# Side-chain swaps in a minibinder for ribosome hibernation promoting factor

The target is ribosome hibernation promoting factor from Planctomycetota.

Target sequence: MQVIVSARHGQLSAATQERVTEKVEKLRRFFDRITRIEVTVNLENREAPNVEVCVSAEHTSDFVASDTGELSAALDSVIHKLEQQLRKHKEKIQDGHRKPGRKQLEPPSVGDTGDDGEAEQ

Starting minibinder: GIDPTLISLPESNVLGVFVEKDINVTEEEKERIVREILESGEYEVAPATPEEREILREVAERKGYSILAVLRRKR

The predicted pose of the binder on its target:
């Protein structure tokens, strides 16, 4: 699993980068197929930075969330949003496997069925 | 003004200094940007390993950036 921490319009101290990394690495607890976590902190407004986190995983689309505010609080908010997205994704996969007869009714899962289902909730 | 993006690779203790593709940066501007980062005392100028360079190149290509410099976190 690769973690990348990006800062725009300013710098993050090394200690802050380490804390950010530690927090986002915990997302692996929710989905073990995660391959990359990319954090982008926009410091243009230093009192209320924007935090965006993009989670990439095997065999699935990226999960993205963002928030603005004090860095620590904004990051916690973004992580919570991603946790919800990951939970919904896992439930969707598990629902499909709990209904074997349904699987036969959907044998050609068109390549974008998962994306359509998530986008249109 | 030049507005670099700073990307850290926590596993490698490397900080990449990036700008948007197509922005021309003079040597003087590059040295000023690097100096400002070094003022923190947390980084030093050090050559990247081939592996680190490959990771930074992939990031630059994906985001449409150019690499200005690579810095390494002091121990």
């Amino acid at each position: 699993m690769q973690v990348i921490v990006s800062a725009r319009h300013g710098q993050l101290s090394a200690a802050t980068q380490e804390r950010v990394t530690e927090k986002v690495e915990k997302l692996r607890r929710f989905f073990d197929r995660i391959t990359r976590i990319e954090v982008t902190v926009n410091l243009e407004n230093r009192e209320a930075p924007n935090v965006e986190v993009c989670v990439s995983a095997e065999h699935t689309s990226d999960f993205v969330a963002s928030d603005t505010g004090e860095l620590s609080a904004a990051l916690d908010s973004v992580i919570h949003k991603l946790e919800q997205q990951l939970r919904k994704h896992k439930e969707k996969i598990q629902d499909g496997h709990r209904k074997p007869g349904r699987k036969q009714l959907e044998p050609p899962s068109v390549g974008d069925t998962g994306d359509d289902g998530e986008a249109e909730q | 003004g030049i507005d670099p993006t700073l990307i850290s690779l926590p596993e490698s203790n490397v900080l990449g200094v990036f700008v948007e593709k197509d922005i021309n940066v003079t040597e003087e501007e590059k040295e000023r940007i690097v100096r400002e980062i070094l003022e923190s005392g947390e980084y030093e100028v050090a050559p990247a390993t081939p592996e680190e360079r490959e990771i930074l190149r992939e990031v630059a290509e994906r985001k449409g950036y150019s690499i200005l410099a690579v810095l390494r976190r002091k121990r």

All structures and binding effects described here come from computation, not from measurement.

1. What does I37V, in the binder's first helix, do? It brings a predicted gain and becomes the running best. Isoleucine only grazes target Q11, and valine, one carbon smaller, does the same, so the contacts do not explain the improvement.

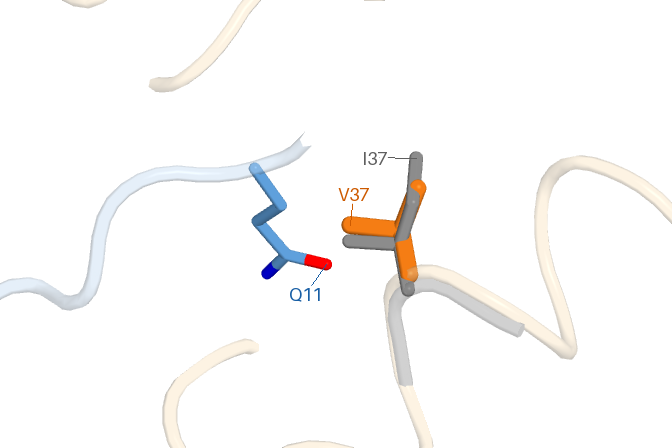
I37V beside target Q11, with the old side chain in gray, the new one in orange and the target in blue. These views use one predicted model apiece and draw its polar contacts as dashes; the text counts only contacts that most of the models share.

2. How does the binder take P10Y, in the loop after its first strand? The predicted loss is large. Proline rests against target V3 and T21, whereas the tyrosine variant cannot be placed reliably on the target. Proline is compact and restricts the backbone, and a big aromatic side chain probably fits this spot poorly.

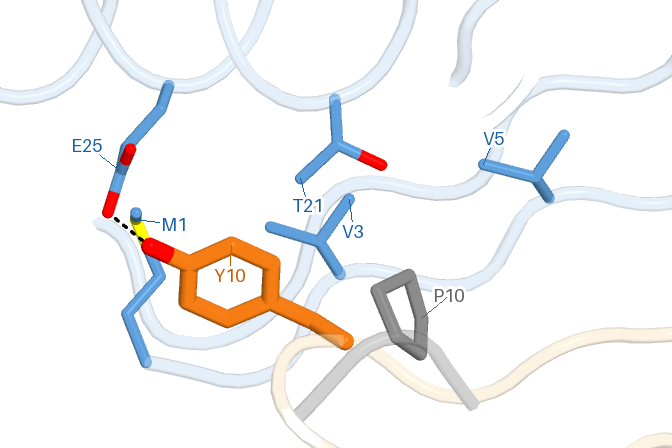
P10Y with target M1, V3, V5, T21 and E25.

3. What happens with R62Y and K63Y together in the second helix? They give a large predicted loss. Both original side chains form salt bridges with target E38, and the arginine also lies against target R36 despite their like charges. The tyrosine variant adopts a different pose, with binder Y62 against target K92 and H97 through P100, and binder Y63 against target F63, H89 and K92. Removing the positive charges plausibly releases the helix from target E38, though the swaps cannot be judged separately.

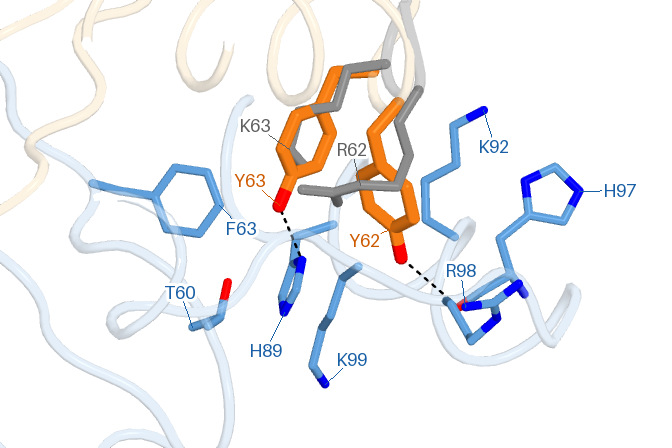
R62Y and K63Y, with the old binder laid onto the new pose, among target residues including F63, H89, K92 and H97.

4. What about D3P, in the loop at the binder's N-terminus? The result is a predicted loss. Aspartate hydrogen-bonds to target H9. Proline still touches that histidine but has no polar side-chain group to offer it, which suggests that the hydrogen bond is worth more than simple contact.

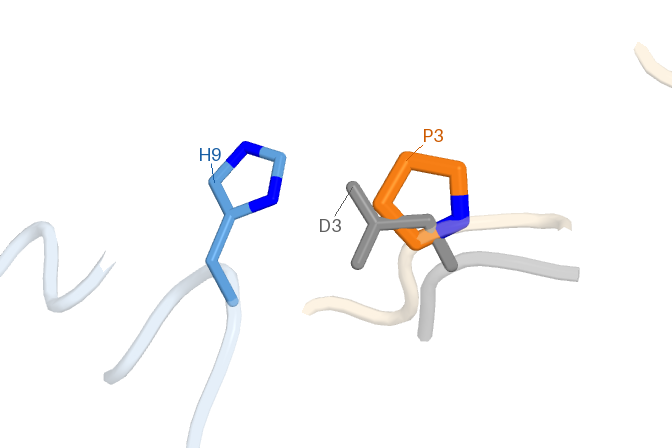
D3P next to target H9.

5. How do D3T and R62M fare as a pair? A large predicted loss follows, so the running best still carries only I37V. The swaps replace the aspartate that bonds to target H9 and the arginine that pairs with target E38, and no dependable pose emerges. Methionine cannot form a salt bridge, but either change could be responsible.

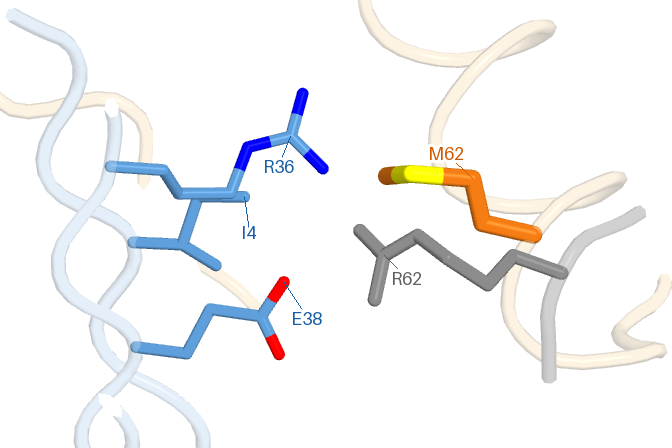
R62M with target I4, R36 and E38.

6. What comes of E11Y, in the loop beside binder P10? It yields a predicted gain and joins the running best. Glutamate sits close to target E25, negative against negative. Tyrosine instead hydrogen-bonds to that residue and lies against target V3 and T21, so the gain likely reflects both relieved repulsion and added packing. Nearby, binder S8 trades a hydrogen bond to the backbone of target V5 for packing against it, while their backbone-to-backbone pairing holds.

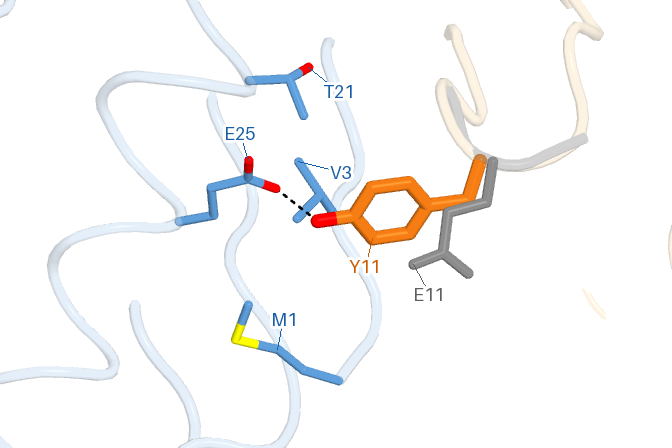
E11Y with target M1, V3, T21 and E25.

7. Where do D3M and K63L lead? They lead to a large predicted loss. The aspartate's hydrogen bond to target H9 and the lysine's salt bridge to target E38 both rely on polar groups that the replacements lack, and the variant's placement is uncertain. Hydrophobic side chains seem ill suited to at least one of these sites.

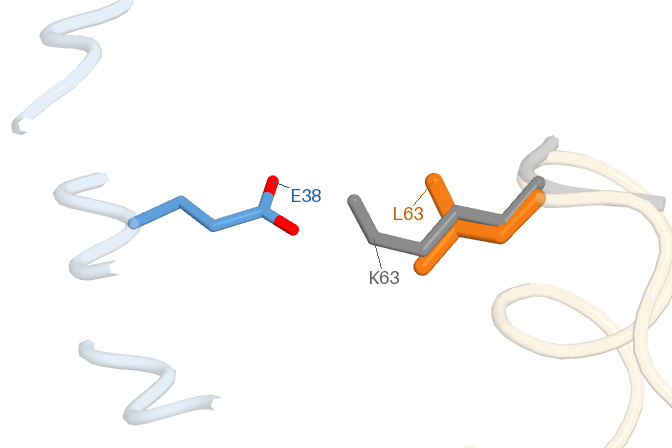
K63L near target E38, with the variant laid onto the earlier design's pose.

8. What is the effect of I7V in the first strand, with E61R in the second helix? The pair makes a predicted gain, and both are carried forward. Isoleucine sits against target S6, while the smaller valine only brushes target I4, V5 and S6. Binder position 61 has no lasting target contact before or after its charge reversal. These contacts reveal neither the cause nor which swap matters.

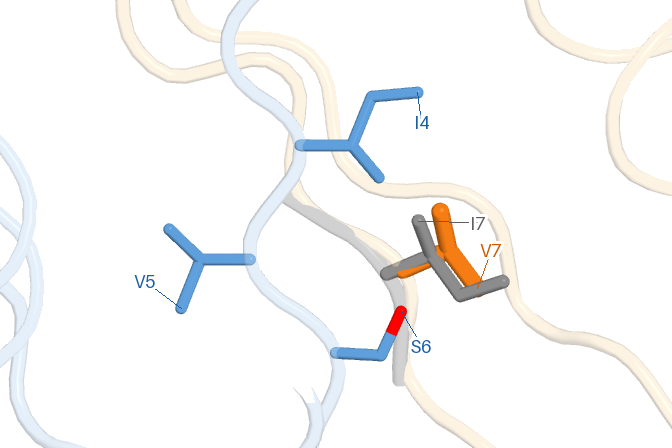
I7V alongside target I4, V5 and S6.

9. How does P10Y do when joined by E54R in the second helix? The outcome is a large predicted loss. Binder E54 has no stable contact to give up, but the proline that meets target V3 and T21 is gone, and the complex cannot be modelled with confidence. Trial 2 suggests that P10Y could account for this alone.

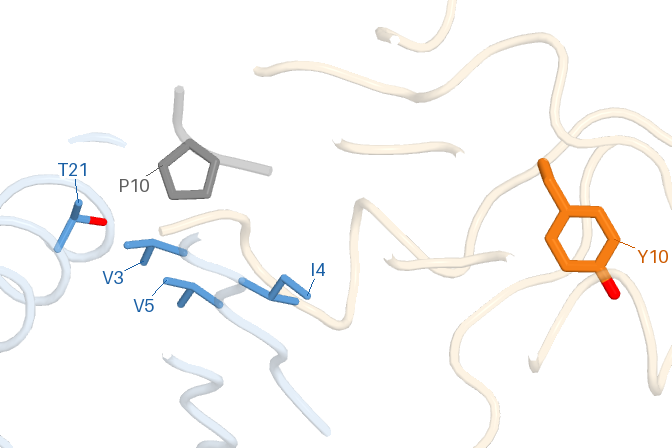
P10Y with target V3, I4, V5 and T21, the variant laid onto the earlier design's pose.

10. And P10Y by itself on this running best? Again the predicted loss is large. Without the proline against target V3 and T21, no trustworthy pose appears. E54R is therefore not needed for the loss, and the swaps adopted since trial 2 do not prevent it.

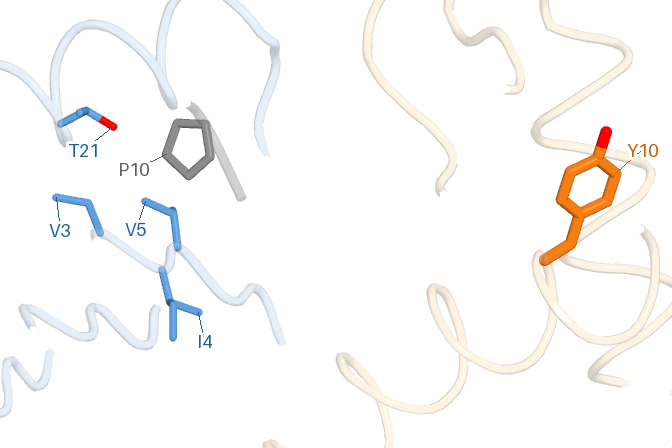
The P10Y variant laid onto the earlier design's pose, near target V3, I4, V5 and T21.

11. What do L6Q and V7I do in the first strand? Together they cause a large predicted loss. Like leucine, glutamine makes a backbone hydrogen bond with target A7 and leans on target Q11, while the restored isoleucine regains its contact with target S6. So little changes that the contacts leave the loss unexplained. Binder position 6 may prefer a hydrophobic side chain, but this trial also undoes part of trial 8.

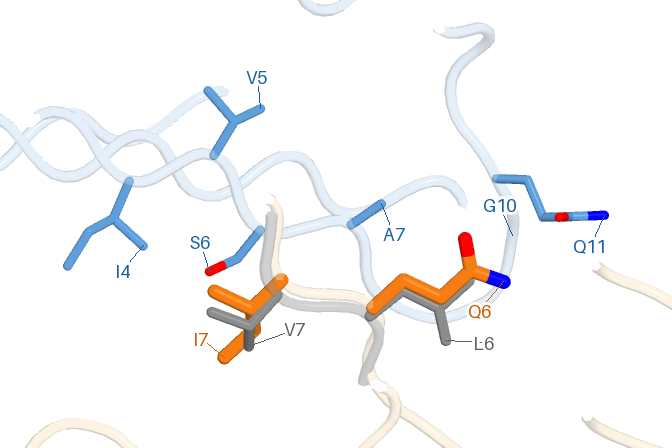
L6Q and V7I with target I4, V5, S6, A7, G10 and Q11.

12. How does the design respond to Y11L plus R62N? It shows a predicted loss. Leucine keeps the tyrosine's contact with target V3, but not its packing against target T21 or its hydrogen bond to target E25. Asparagine, shorter than arginine and uncharged, gives up the salt bridge to target E38 and finds no steady partner. Both swaps remove polar interactions, so both may contribute.

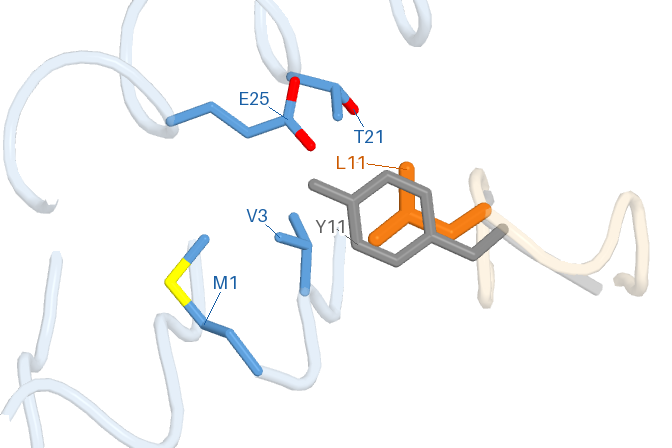
Y11L with target M1, V3, T21 and E25.

13. What does L6M do alone? Predicted binding is essentially unchanged, and the running best keeps leucine. Methionine preserves the backbone hydrogen bond to target A7, although the packing against target Q11 disappears, as does that of binder T5 against target R8. Those side-chain contacts appear dispensable in this setting.

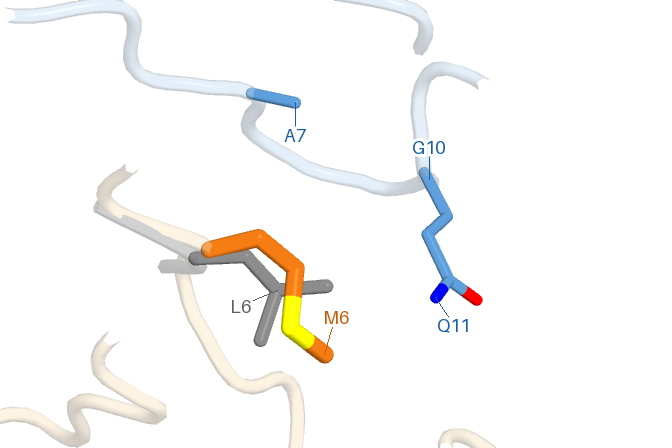
L6M with target A7, G10 and Q11.

14. What if L6M comes with R57M in the second helix? The prediction stays about level, and neither swap is kept. Binder position 6 again holds its backbone bond to target A7 and lets go of target Q11. Neither arginine nor methionine at binder position 57 consistently touches the target, which fits the neutral result.

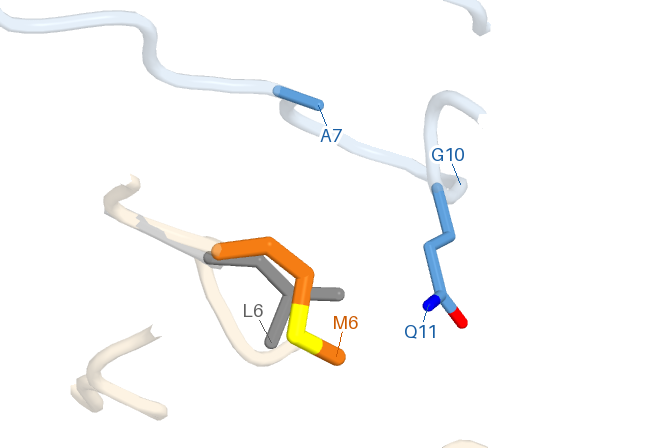
L6M beside target A7, G10 and Q11.

15. How do S40N, in the loop after the first helix, and R53L, in the second helix, turn out? They deliver a predicted gain, and both enter the running best. Serine and asparagine alike only skim target Q11, and binder position 53 has no persistent contact either way. However, binder V37 gains a backbone hydrogen bond to target Q11. A small local adjustment may be the reason, though neither swap can be singled out.

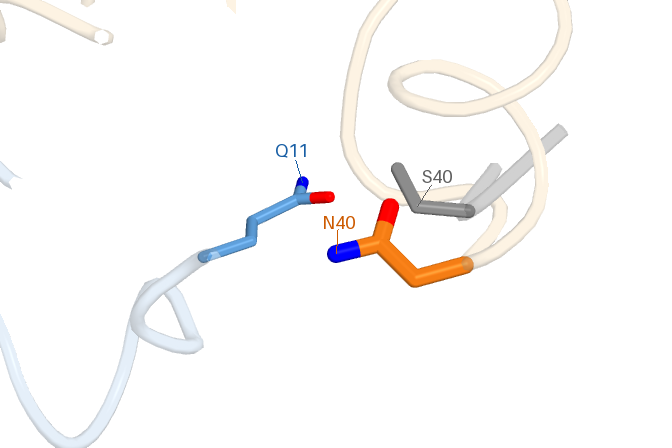
S40N near target Q11.

16. What does P10Y do on this updated running best? It produces a large predicted loss. Proline here nestles against target V3, V5 and T21. Tyrosine instead lies against target V5, L12 and Q17, pairing backbones with the valine and hydrogen-bonding to the leucine's backbone. Meanwhile, binder S8 loses its packing against target V5, and binder Y11 loses its own against target V3 and T21. The new contacts apparently cannot repay the disruption to their neighbors.

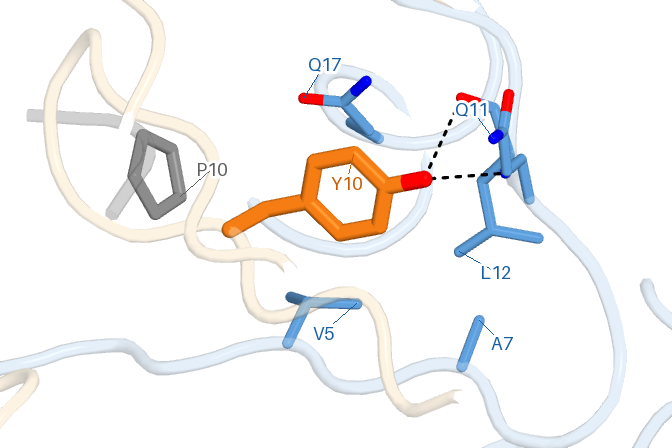
P10Y with target V5, A7, Q11, L12 and Q17, the old binder laid onto the new pose.

17. What happens when L9I, in the first strand, accompanies P10Y? The pair gives a predicted loss and is not kept. Leucine lightly touches target V3 and I4, and isoleucine lightly touches target I4, V5 and S6, while the tyrosine repeats its contacts from trial 16. The pose shifts: binder L6 switches its backbone pairing from target A7 to H9, binder P4 replaces D3 in hydrogen-bonding to target H9, and binder V7 replaces T5 against target R8. The loss is smaller than with P10Y alone, perhaps because sliding the strand partly accommodates the ring.

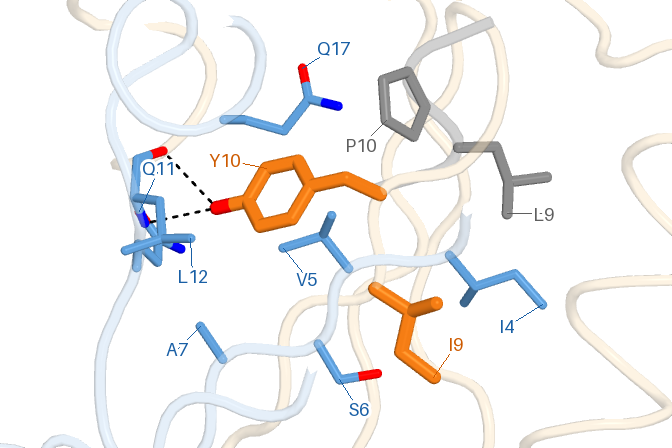
P10Y and L9I, with the old binder laid onto the new pose, among target residues including I4, V5, S6, L12 and Q17.

The best design overall is the one from trial 15, carrying I7V, E11Y, I37V, S40N, R53L and E61R. It shows a large predicted gain over the start, and its interface is modelled with confidence.

Final sequence: GIDPTLVSLPYSNVLGVFVEKDINVTEEEKERIVREVLENGEYEVAPATPEELEILREVARRKGYSILAVLRRKR

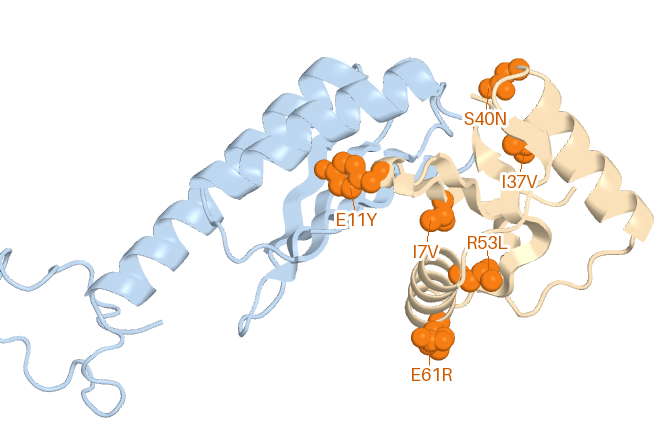
The whole final complex, with the target in pale blue, the binder in pale orange and the side chains that differ from the start as orange spheres.

So what does this target want from a binder? The predictions favor a strand paired with the target's N-terminal strand, with binder L6 and S8 making backbone hydrogen bonds to target A7 and V5. Leucine and methionine serve about equally at binder position 6. Just past the strand, they favor a compact proline at position 10 against target V3, V5 and T21. Tyrosine at position 11 extends that packing and hydrogen-bonds to target E25.

Around this core, the predictions favor polar partners: aspartate at binder position 3 for target H9, and positive side chains at 62 and 63 for target E38. The final model also has binder S8 and Y43 bonding to target Q17, binder E42 against target S13 and A14, and binder R73 paired with target E18, though no trial tests these. Valine is preferred to isoleucine at binder position 37, while the swaps at 7, 40, 53 and 61 are supported only in their pairs.

The predictions argue against tyrosine at binder position 10, a negative charge facing target E25, and the combination of L6Q with V7I. They also disfavor every tested design that replaces the binder's charged partners for target H9 or E38 with neutral residues.